# Redesigning a minibinder against CutA

The target was the divalent-cation tolerance protein CutA from Planctomycetota.

Target sequence: MSDRVDDLAEDMANGLAYVTTTVANLDDAEKLAGELVSQSLAACVQIDGPITSHYRWAGKVQTSSEYRLSIKTSQKAWPRLLSKLPKMHPYEEPEIIMTKIDQFSPGYGSWVIDQTT

Starting binder sequence: SVDEDIEKFIDEQESFWKKYKGKIISEKLMEQYVNAFLAFVKDLKAYLKKLENAKSEDDAEKIRKDAAKILKVHQKEAKKIIEQILKELQ

The two are predicted to dock like this:
């Protein structure tokens, strides 16, 4: 009973989230990453790329070159990030995917919470 | 029993949180829900400590009756916040 509620309370108060999105070019990636950090929507944004995307569009399989943003934020900041990111994003329907970070070092976790409050 | 009702309440909050934590749109409602659960955890720990220190079965039964009243307050508060969260998702 007590351990179970402590684990749940810890997740609610100090949970971290990993969020990812992609953009077409490096300039957009750098602008978006800077804006996310400056508005305290993310503690850290890492840019990877170029990457190759394969997808179906208009009945045909297509490929494109993109850049991936890896966004580290808090569970608490996620609603604000989800509200703002589509409006900041250059795509009409961007990939915005969140996953829970189940485990992390305590010092890193505290830093992410502090940067996104 | 009050202990069974407490366990059921915890089950319900855990199920809600797991399903909806990534879907809550309002930062304010998220904060309200989290703070309400933390208040419940505080009251639960106080209840368990009082039971551990109970001087008699009559004393323990009084502690359980008080806990049942407090649990109803938490149940009502959680239900209210959850309904507001779910309404926003519609």
């Amino acid at each position: 009973m007590s351990d179970r509620v402590d684990d749940l309370a810890e997740d609610m108060a100090n949970g971290l989230a990993y969020v990812t999105t992609t953009v077409a070019n490096l300039d957009d990636a750098e602008k978006l990453a800077g804006e996310l950090v400056s508005q305290s929507l993310a503690a850290c944004v890492q840019i990877d790329g170029p990457i190759t995307s394969h997808y179906r569009w208009a009945g045909k399989v297509q490929t494109s070159s993109e850049y991936r943003l890896s966004i580290k934020t808090s569970q608490k900041a996620w609603p604000r990030l989800l509200s703002k990111l589509p409006k900041m994003h250059p795509y009409e329907e961007p990939e915005i995917i969140m996953t829970k970070i189940d485990q992390f070092s305590p010092g890193y976790g505290s830093w992410v919470i502090d940067q996104t409050t | 029993s009050v202990d069974e009702d407490i366990e059921k309440f915890i089950d319900e909050q855990e199920s809600f949180w797991k399903k909806y934590k990534g879907k809550i749109i309002s930062e304010k409602l998220m904060e309200q829900y989290v703070n309400a659960f933390l208040a419940f955890v505080k009251d639960l720990k106080a209840y368990l400590k009082k039971l551990e220190n109970a001087k008699s079965e009559d004393d323990a039964e009084k502690i359980r009756k008080d806990a049942a009243k407090i649990l109803k307050v938490h149940q009502k508060e959680a239900k209210k916040i959850i309904e507001q969260i779910l309404k926003e998702l519609q």

All structures and binding outcomes described here were predicted by computation, not measured in the laboratory.

## Trial 1: I10D and F37M

In the starting binder, Ile10 on helix 1 touched target Val5, while Phe37 on helix 2 lay against target Val5, Leu8, Ala9 and Met12. The verdict on I10D with F37M was that predicted binding worsened greatly.

The variant could not be placed reliably on the target. A charge beside this nonpolar patch, the loss of the ring covering it, or both may have been responsible. The starting design remained the running best.

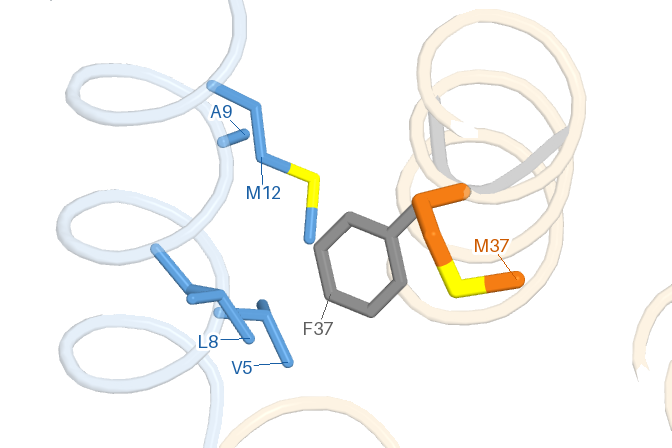
F37M laid onto the earlier design's pose, with the old side chain gray, the new one orange, and target Val5, Leu8, Ala9 and Met12 blue. Here and below, any dashes link polar atoms that lie close in one sampled model; the discussion ignores those that don't recur across predictions.

## Trial 2: W17F

Binder Trp17, on helix 1, rested against target Leu8, Met12 and Gln75 and hydrogen-bonded to target Asp11. The predicted effect of W17F was to weaken binding.

No dependable bound arrangement emerged. Phenylalanine is smaller than tryptophan and lacks its ring NH, so it probably could not supply the same packing and hydrogen bonding. Trp17 was retained.

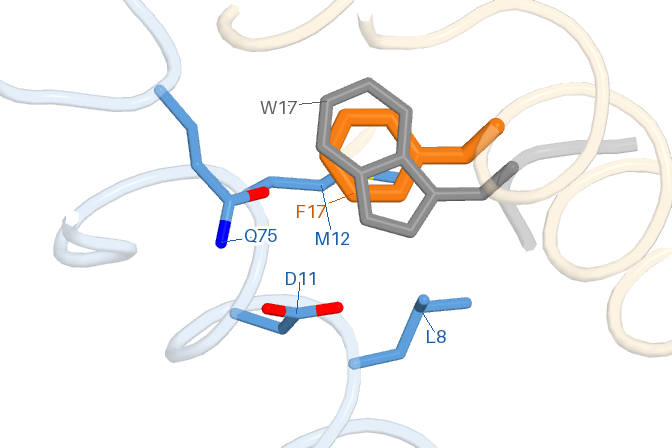
W17F with target Leu8, Asp11, Met12 and Gln75.

## Trial 3: E14Y

Glu14, on the binder's first helix, formed a salt bridge with target Arg4. In essence, E14Y reduced predicted binding.

Tyr14 leaned on target Leu8 instead. Binder Asp3 gained contact with target Met1, but binder Trp17 lost its packing against target Gln75. The bulky ring may have disturbed the neighbouring tryptophan, and the change was discarded.

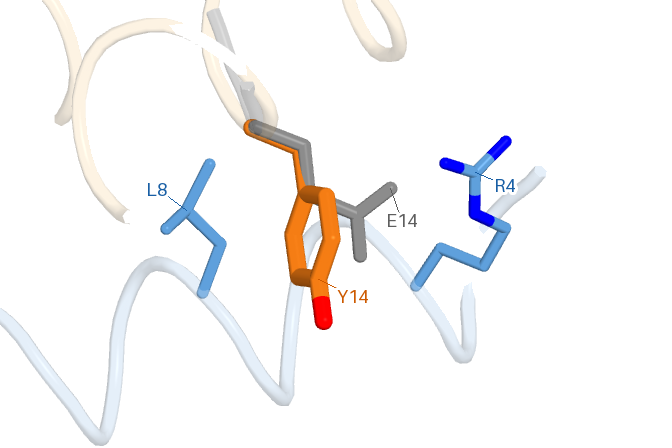
E14Y with target Arg4 and Leu8.

## Trial 4: I25R and Y33I

Binder Ile25, in the loop after helix 1, only grazed target Pro79, while Tyr33 on helix 2 pressed against target Met12. In the variant with I25R and Y33I, the binder's predicted hold on the target was stronger.

Arg25 and Ile33 made only glancing contact with those same partners, and binder Met30 gained packing against target Lys76. A smaller residue at position 33 may have let helix 2 settle more comfortably, but neither change was tested alone. Both entered the running best.

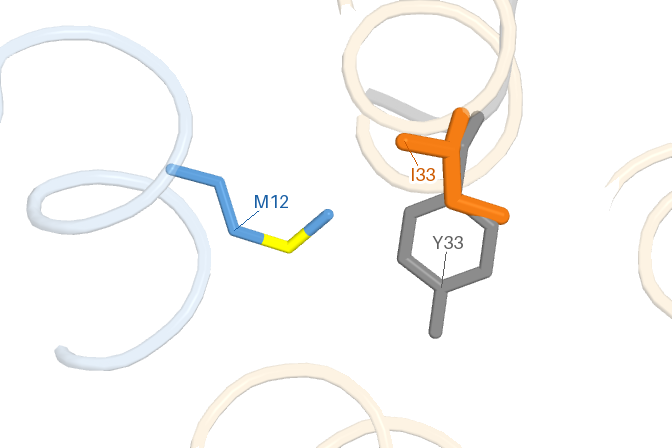
Y33I beside target Met12.

## Trial 5: G22S

Binder Gly22, at the end of helix 1, made a backbone hydrogen bond to target Trp78. Following G22S, the binder was predicted to bind more weakly.

Ser22 preserved that bond, so the contacts did not explain the decline. The running best kept its glycine.

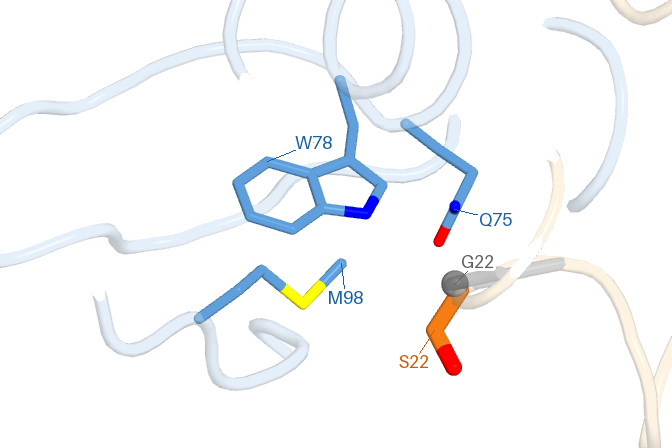
G22S with target Gln75, Trp78 and Met98.

## Trial 6: K21G

Binder Lys21, on helix 1, formed a salt bridge with target Asp11 and a backbone hydrogen bond to target Gln75. It also lay against Gln75 and the target's similarly charged Lys100. For K21G, the computed verdict was improved binding.

Gly21 merely brushed target Gln75, while binder Val34 gained contact with target Ala13. Relief of crowding or of repulsion between the lysines may have outweighed the lost bonds. K21G joined I25R and Y33I in the running best.

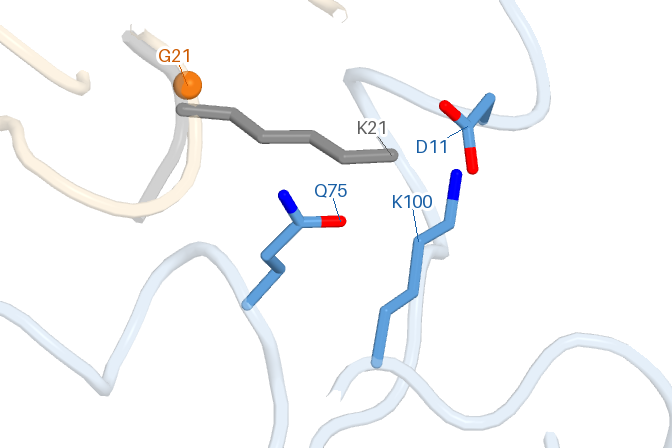
K21G with target Asp11, Gln75 and Lys100.

## Trial 7: G22S beside Gly21

Binder Gly22, now preceded by another glycine, still bonded through its backbone to target Trp78. The predicted effect of G22S in this setting was to leave binding about as it was.

Ser22 kept the backbone bond and added a hydrogen bond to target Gln75. Removing the neighbouring lysine had perhaps made room for serine, an example of how a substitution depends on its surroundings. With no clear gain, it was not adopted.

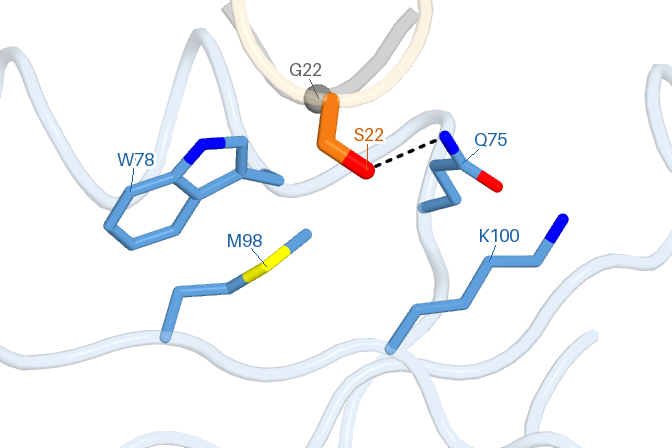
G22S with target Gln75, Trp78, Met98 and Lys100.

## Trial 8: G21S and M30V

Binder Gly21 scarcely reached target Gln75, whereas Met30 on helix 2 lay across target Lys76 and Pro79. Taken together, G21S and M30V lowered predicted binding.

Ser21 hydrogen-bonded to target Lys100. Val30 kept contact with target Lys76 but not Pro79, and binder Trp17 lost its packing on target Gln75. Valine may have been too short, or serine may have shifted the helix end. Neither change was kept.

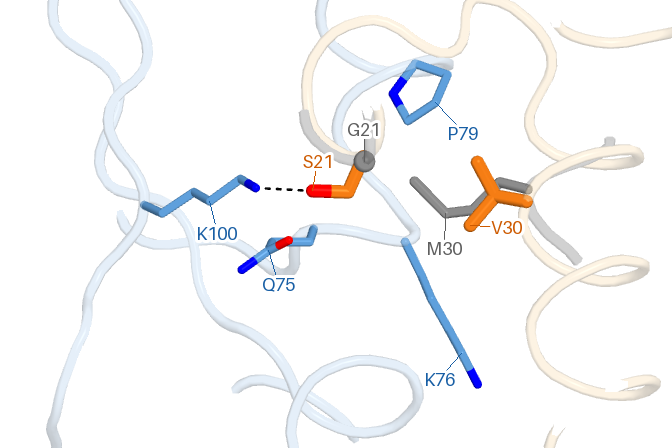
M30V and G21S with target Gln75, Lys76, Pro79 and Lys100.

## Trial 9: A46K

Binder Ala46, on helix 2, had no consistent contact with the target. In the A46K variant, the modelled hold on the target was essentially unchanged.

Lys46 found no lasting partner either, which suggested that the position lay outside the interface. The running best stood.

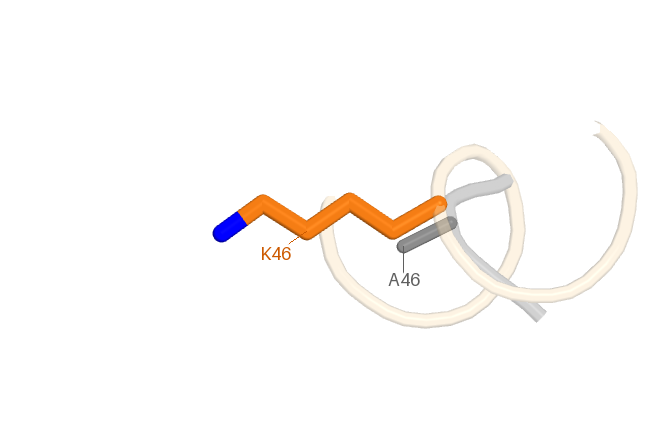
A46K, with no target residue near enough to be drawn.

## Trial 10: D11I

The binder's own Asp11, on helix 1, formed a salt bridge with target Arg4. Following D11I, the binder was expected to bind about as strongly as before.

Ile11 only skimmed Arg4. Binder Ile10 gained packing against that arginine, while binder Glu7 lost contact with target Met1. The bridge was probably worth little, as is common where water competes for charged groups. The change was set aside.

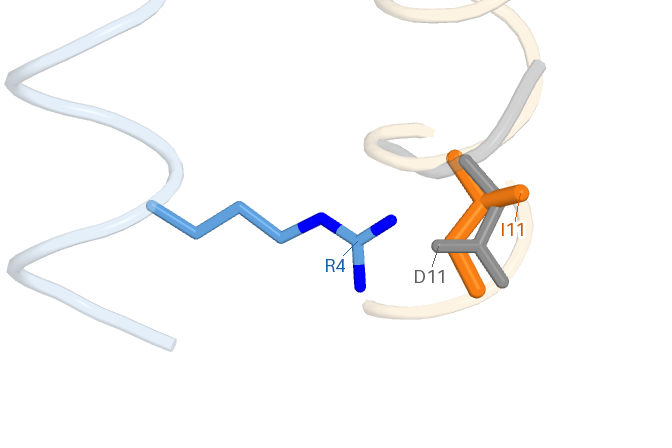
D11I beside target Arg4.

## Trial 11: W17G and L44F

Binder Trp17 touched target Leu8, Met12 and Gln75 and bonded to target Asp11, while Leu44 on helix 2 touched target Met1 and Val5. The verdict on W17G with L44F was a large loss of predicted binding.

The variant had no trustworthy placement on the target. Removal of the tryptophan ring was a likely cause, given trial 2, although crowding by Phe44 could have contributed. Both changes were rejected.

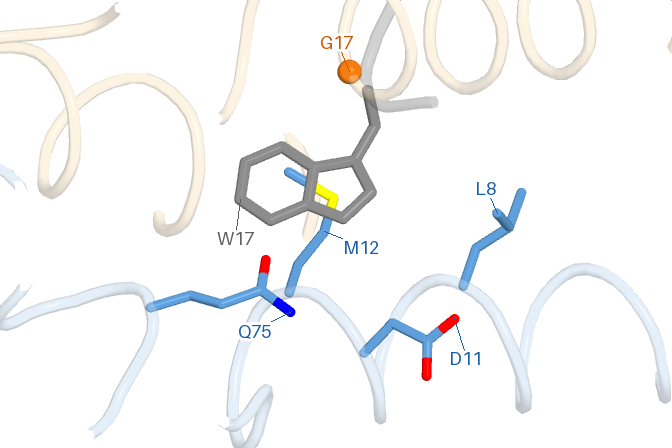
W17G with target Leu8, Asp11, Met12 and Gln75.

## Trial 12: M30R and L38F

On the binder's second helix, Met30 contacted target Lys76 and Pro79, and Leu38 covered target Ala9 and Ala13. The computed effect of M30R with L38F was to weaken binding sharply.

Arg30 stayed against target Lys76 and hydrogen-bonded to the backbone of target Met12, while Phe38 kept only target Ala9. Binder Trp17, Glu27 and Val34 lost packing against target Gln75, Arg80 and Ala13, respectively. Binder Ile10 reached target Arg4, and Trp17 gained a backbone hydrogen bond to target Lys100. A positive charge near Lys76, or a large ring over the alanines, may have displaced the binder. The pair was dropped.

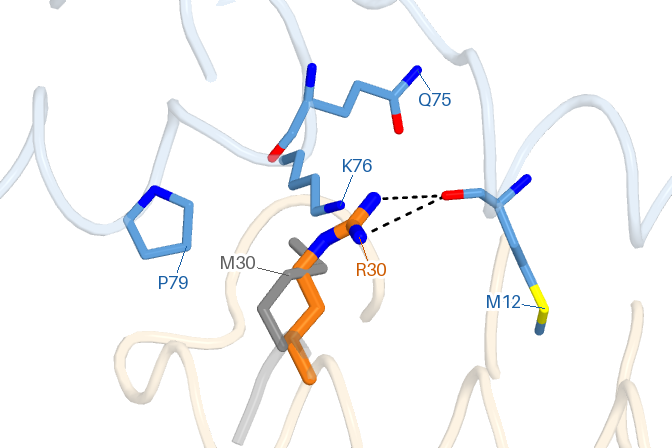
M30R with target Met12, Gln75, Lys76 and Pro79.

## Trial 13: L48V

Binder Leu48, farther along helix 2, touched target Met1. In essence, L48V left predicted binding as it was.

The shorter Val48 made no persistent target contact, so this peripheral packing probably contributed little. Leu48 stayed in the running best.

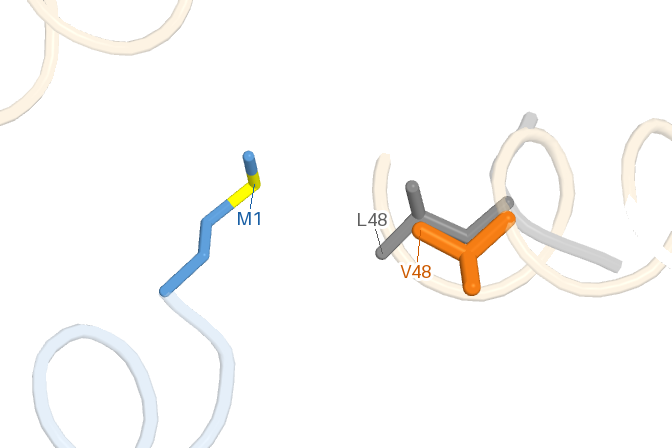
L48V beside target Met1.

## Trial 14: D3I and R25F

Binder Asp3, early in helix 1, lightly touched target Met1, and Arg25 in the loop grazed target Pro79 and Leu82. In the variant with D3I and R25F, the predicted hold on the target was far weaker.

No reliable complex was obtained, and the faint original contacts did not explain so large a loss. Both changes replaced charged side chains with hydrophobic ones, but their effects could not be separated. Neither was carried forward.

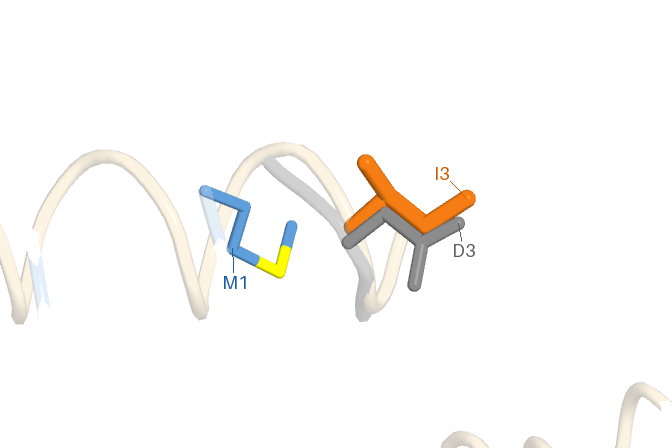
D3I laid onto the earlier design's pose, beside target Met1.

## Trial 15: E14D

Binder Glu14 still paired with target Arg4. Following E14D, the binder was predicted to bind about as well as before.

Asp14 lost the salt bridge and only brushed target Leu8. The bridge thus seemed dispensable, which pointed to tyrosine's bulk or lack of charge as the difficulty in trial 3. Glu14 was retained.

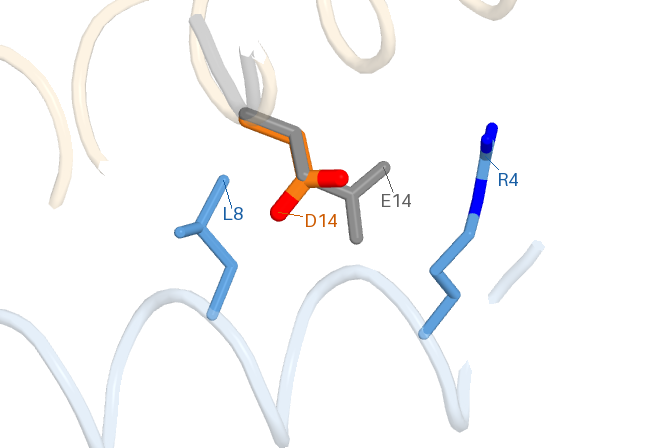
E14D with target Arg4 and Leu8.

## Trial 16: V34I

Binder Val34, on helix 2, sat among target Met12, Ala13 and Lys76. The verdict on V34I was that modelled binding held roughly steady.

Ile34 touched the same residues. The site apparently accommodated an extra carbon without benefiting from it, and the running best kept valine.

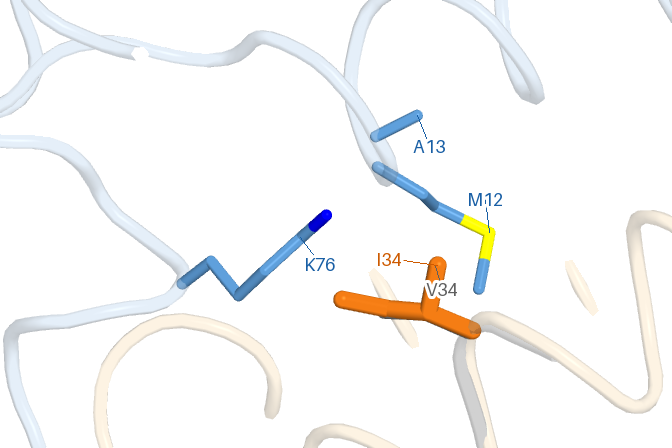
V34I with target Met12, Ala13 and Lys76.

## Trial 17: W17I

Binder Trp17 spanned target Leu8, Met12 and Gln75 while hydrogen-bonding to target Asp11. The predicted effect of W17I was to weaken binding greatly.

Ile17 retained only the Met12 contact, although binder Ile10 gained one with target Arg4. Hydrophobicity alone appeared insufficient, since isoleucine offers neither a broad ring nor a side-chain hydrogen-bond donor. The change was rejected.

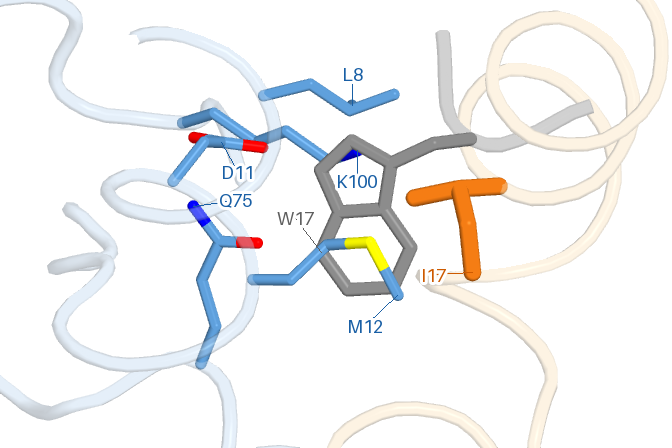
W17I with target Leu8, Asp11, Met12, Gln75 and Lys100.

## Trial 18: G22Y and E27Y

Binder Gly22 made its backbone bond to target Trp78, while Glu27 on helix 2 lay against target Arg80 in a salt bridge. Together, G22Y and E27Y reduced predicted binding severely.

Tyr22 contacted target Leu16, Gln75, Met98 and Lys100, and exchanged the Trp78 bond for one to the Leu16 backbone. Tyr27 touched Arg80 without pairing charges. Target Gln75 gained a backbone hydrogen bond from binder Gly21 and packing from binder Met30, but binder Trp17 lost its bond to target Asp11. The added contacts probably failed to repay the lost polar interactions, though neither change could be singled out. Both were discarded.

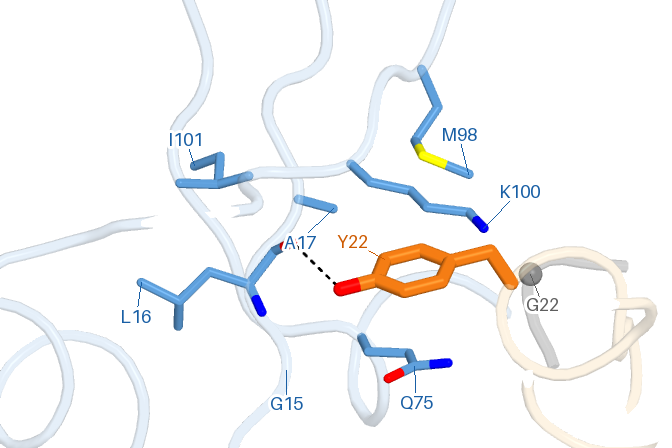
G22Y with target residues including Leu16, Gln75, Met98 and Lys100.

## The final design

The overall best was the design from trial 6, carrying K21G, I25R and Y33I. Its interface was modelled with confidence, and its predicted binding was far better than that of the starting design.

Final binder sequence: SVDEDIEKFIDEQESFWKKYGGKIRSEKLMEQIVNAFLAFVKDLKAYLKKLENAKSEDDAEKIRKDAAKILKVHQKEAKKIIEQILKELQ

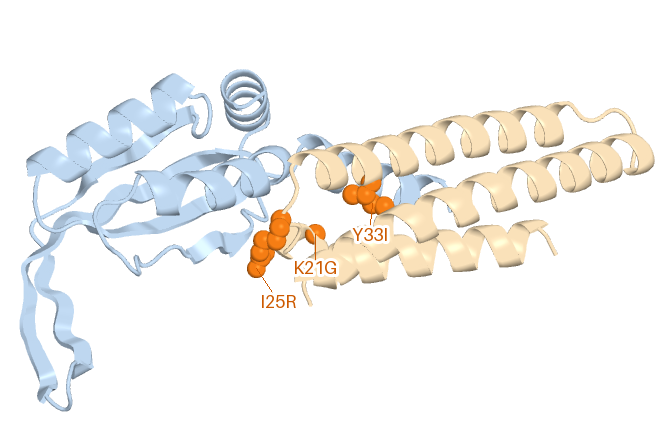
The final complex, with the target pale blue, the binder pale orange and the side chains that differ from the start as orange spheres.

## What this target wants from a binder

The predictions favored a nonpolar face over target Val5, Leu8, Ala9, Met12 and Ala13. Binder Trp17 was the clearest requirement, combining broad packing with a hydrogen bond to target Asp11, and neither phenylalanine nor isoleucine could replace it. Binder Ile10, Phe37, Leu38, Phe40, Val41 and Leu44 extended this face, along with valine or isoleucine at position 34, while the long, uncharged Met30 reached target Lys76 and Pro79. The separate contributions of these residues were not established.

The favored design had glycine at binder position 21, where lysine had sat near target Lys100, and a small residue at 22 bonding through its backbone to target Trp78. It also carried Arg25 and Ile33, which were beneficial as a pair. Binder Glu27 and Lys45 complemented target Arg80 and Asp6, whereas the bridges from binder positions 11 and 14 to target Arg4 were individually dispensable.

The predictions argued against shrinking binder Trp17 or placing tyrosine at position 14. Less directly, because the changes came in pairs, they disfavored adding charge to the nonpolar face, reshaping its main packing residues, and putting large hydrophobic or aromatic groups in and around the binder's loop.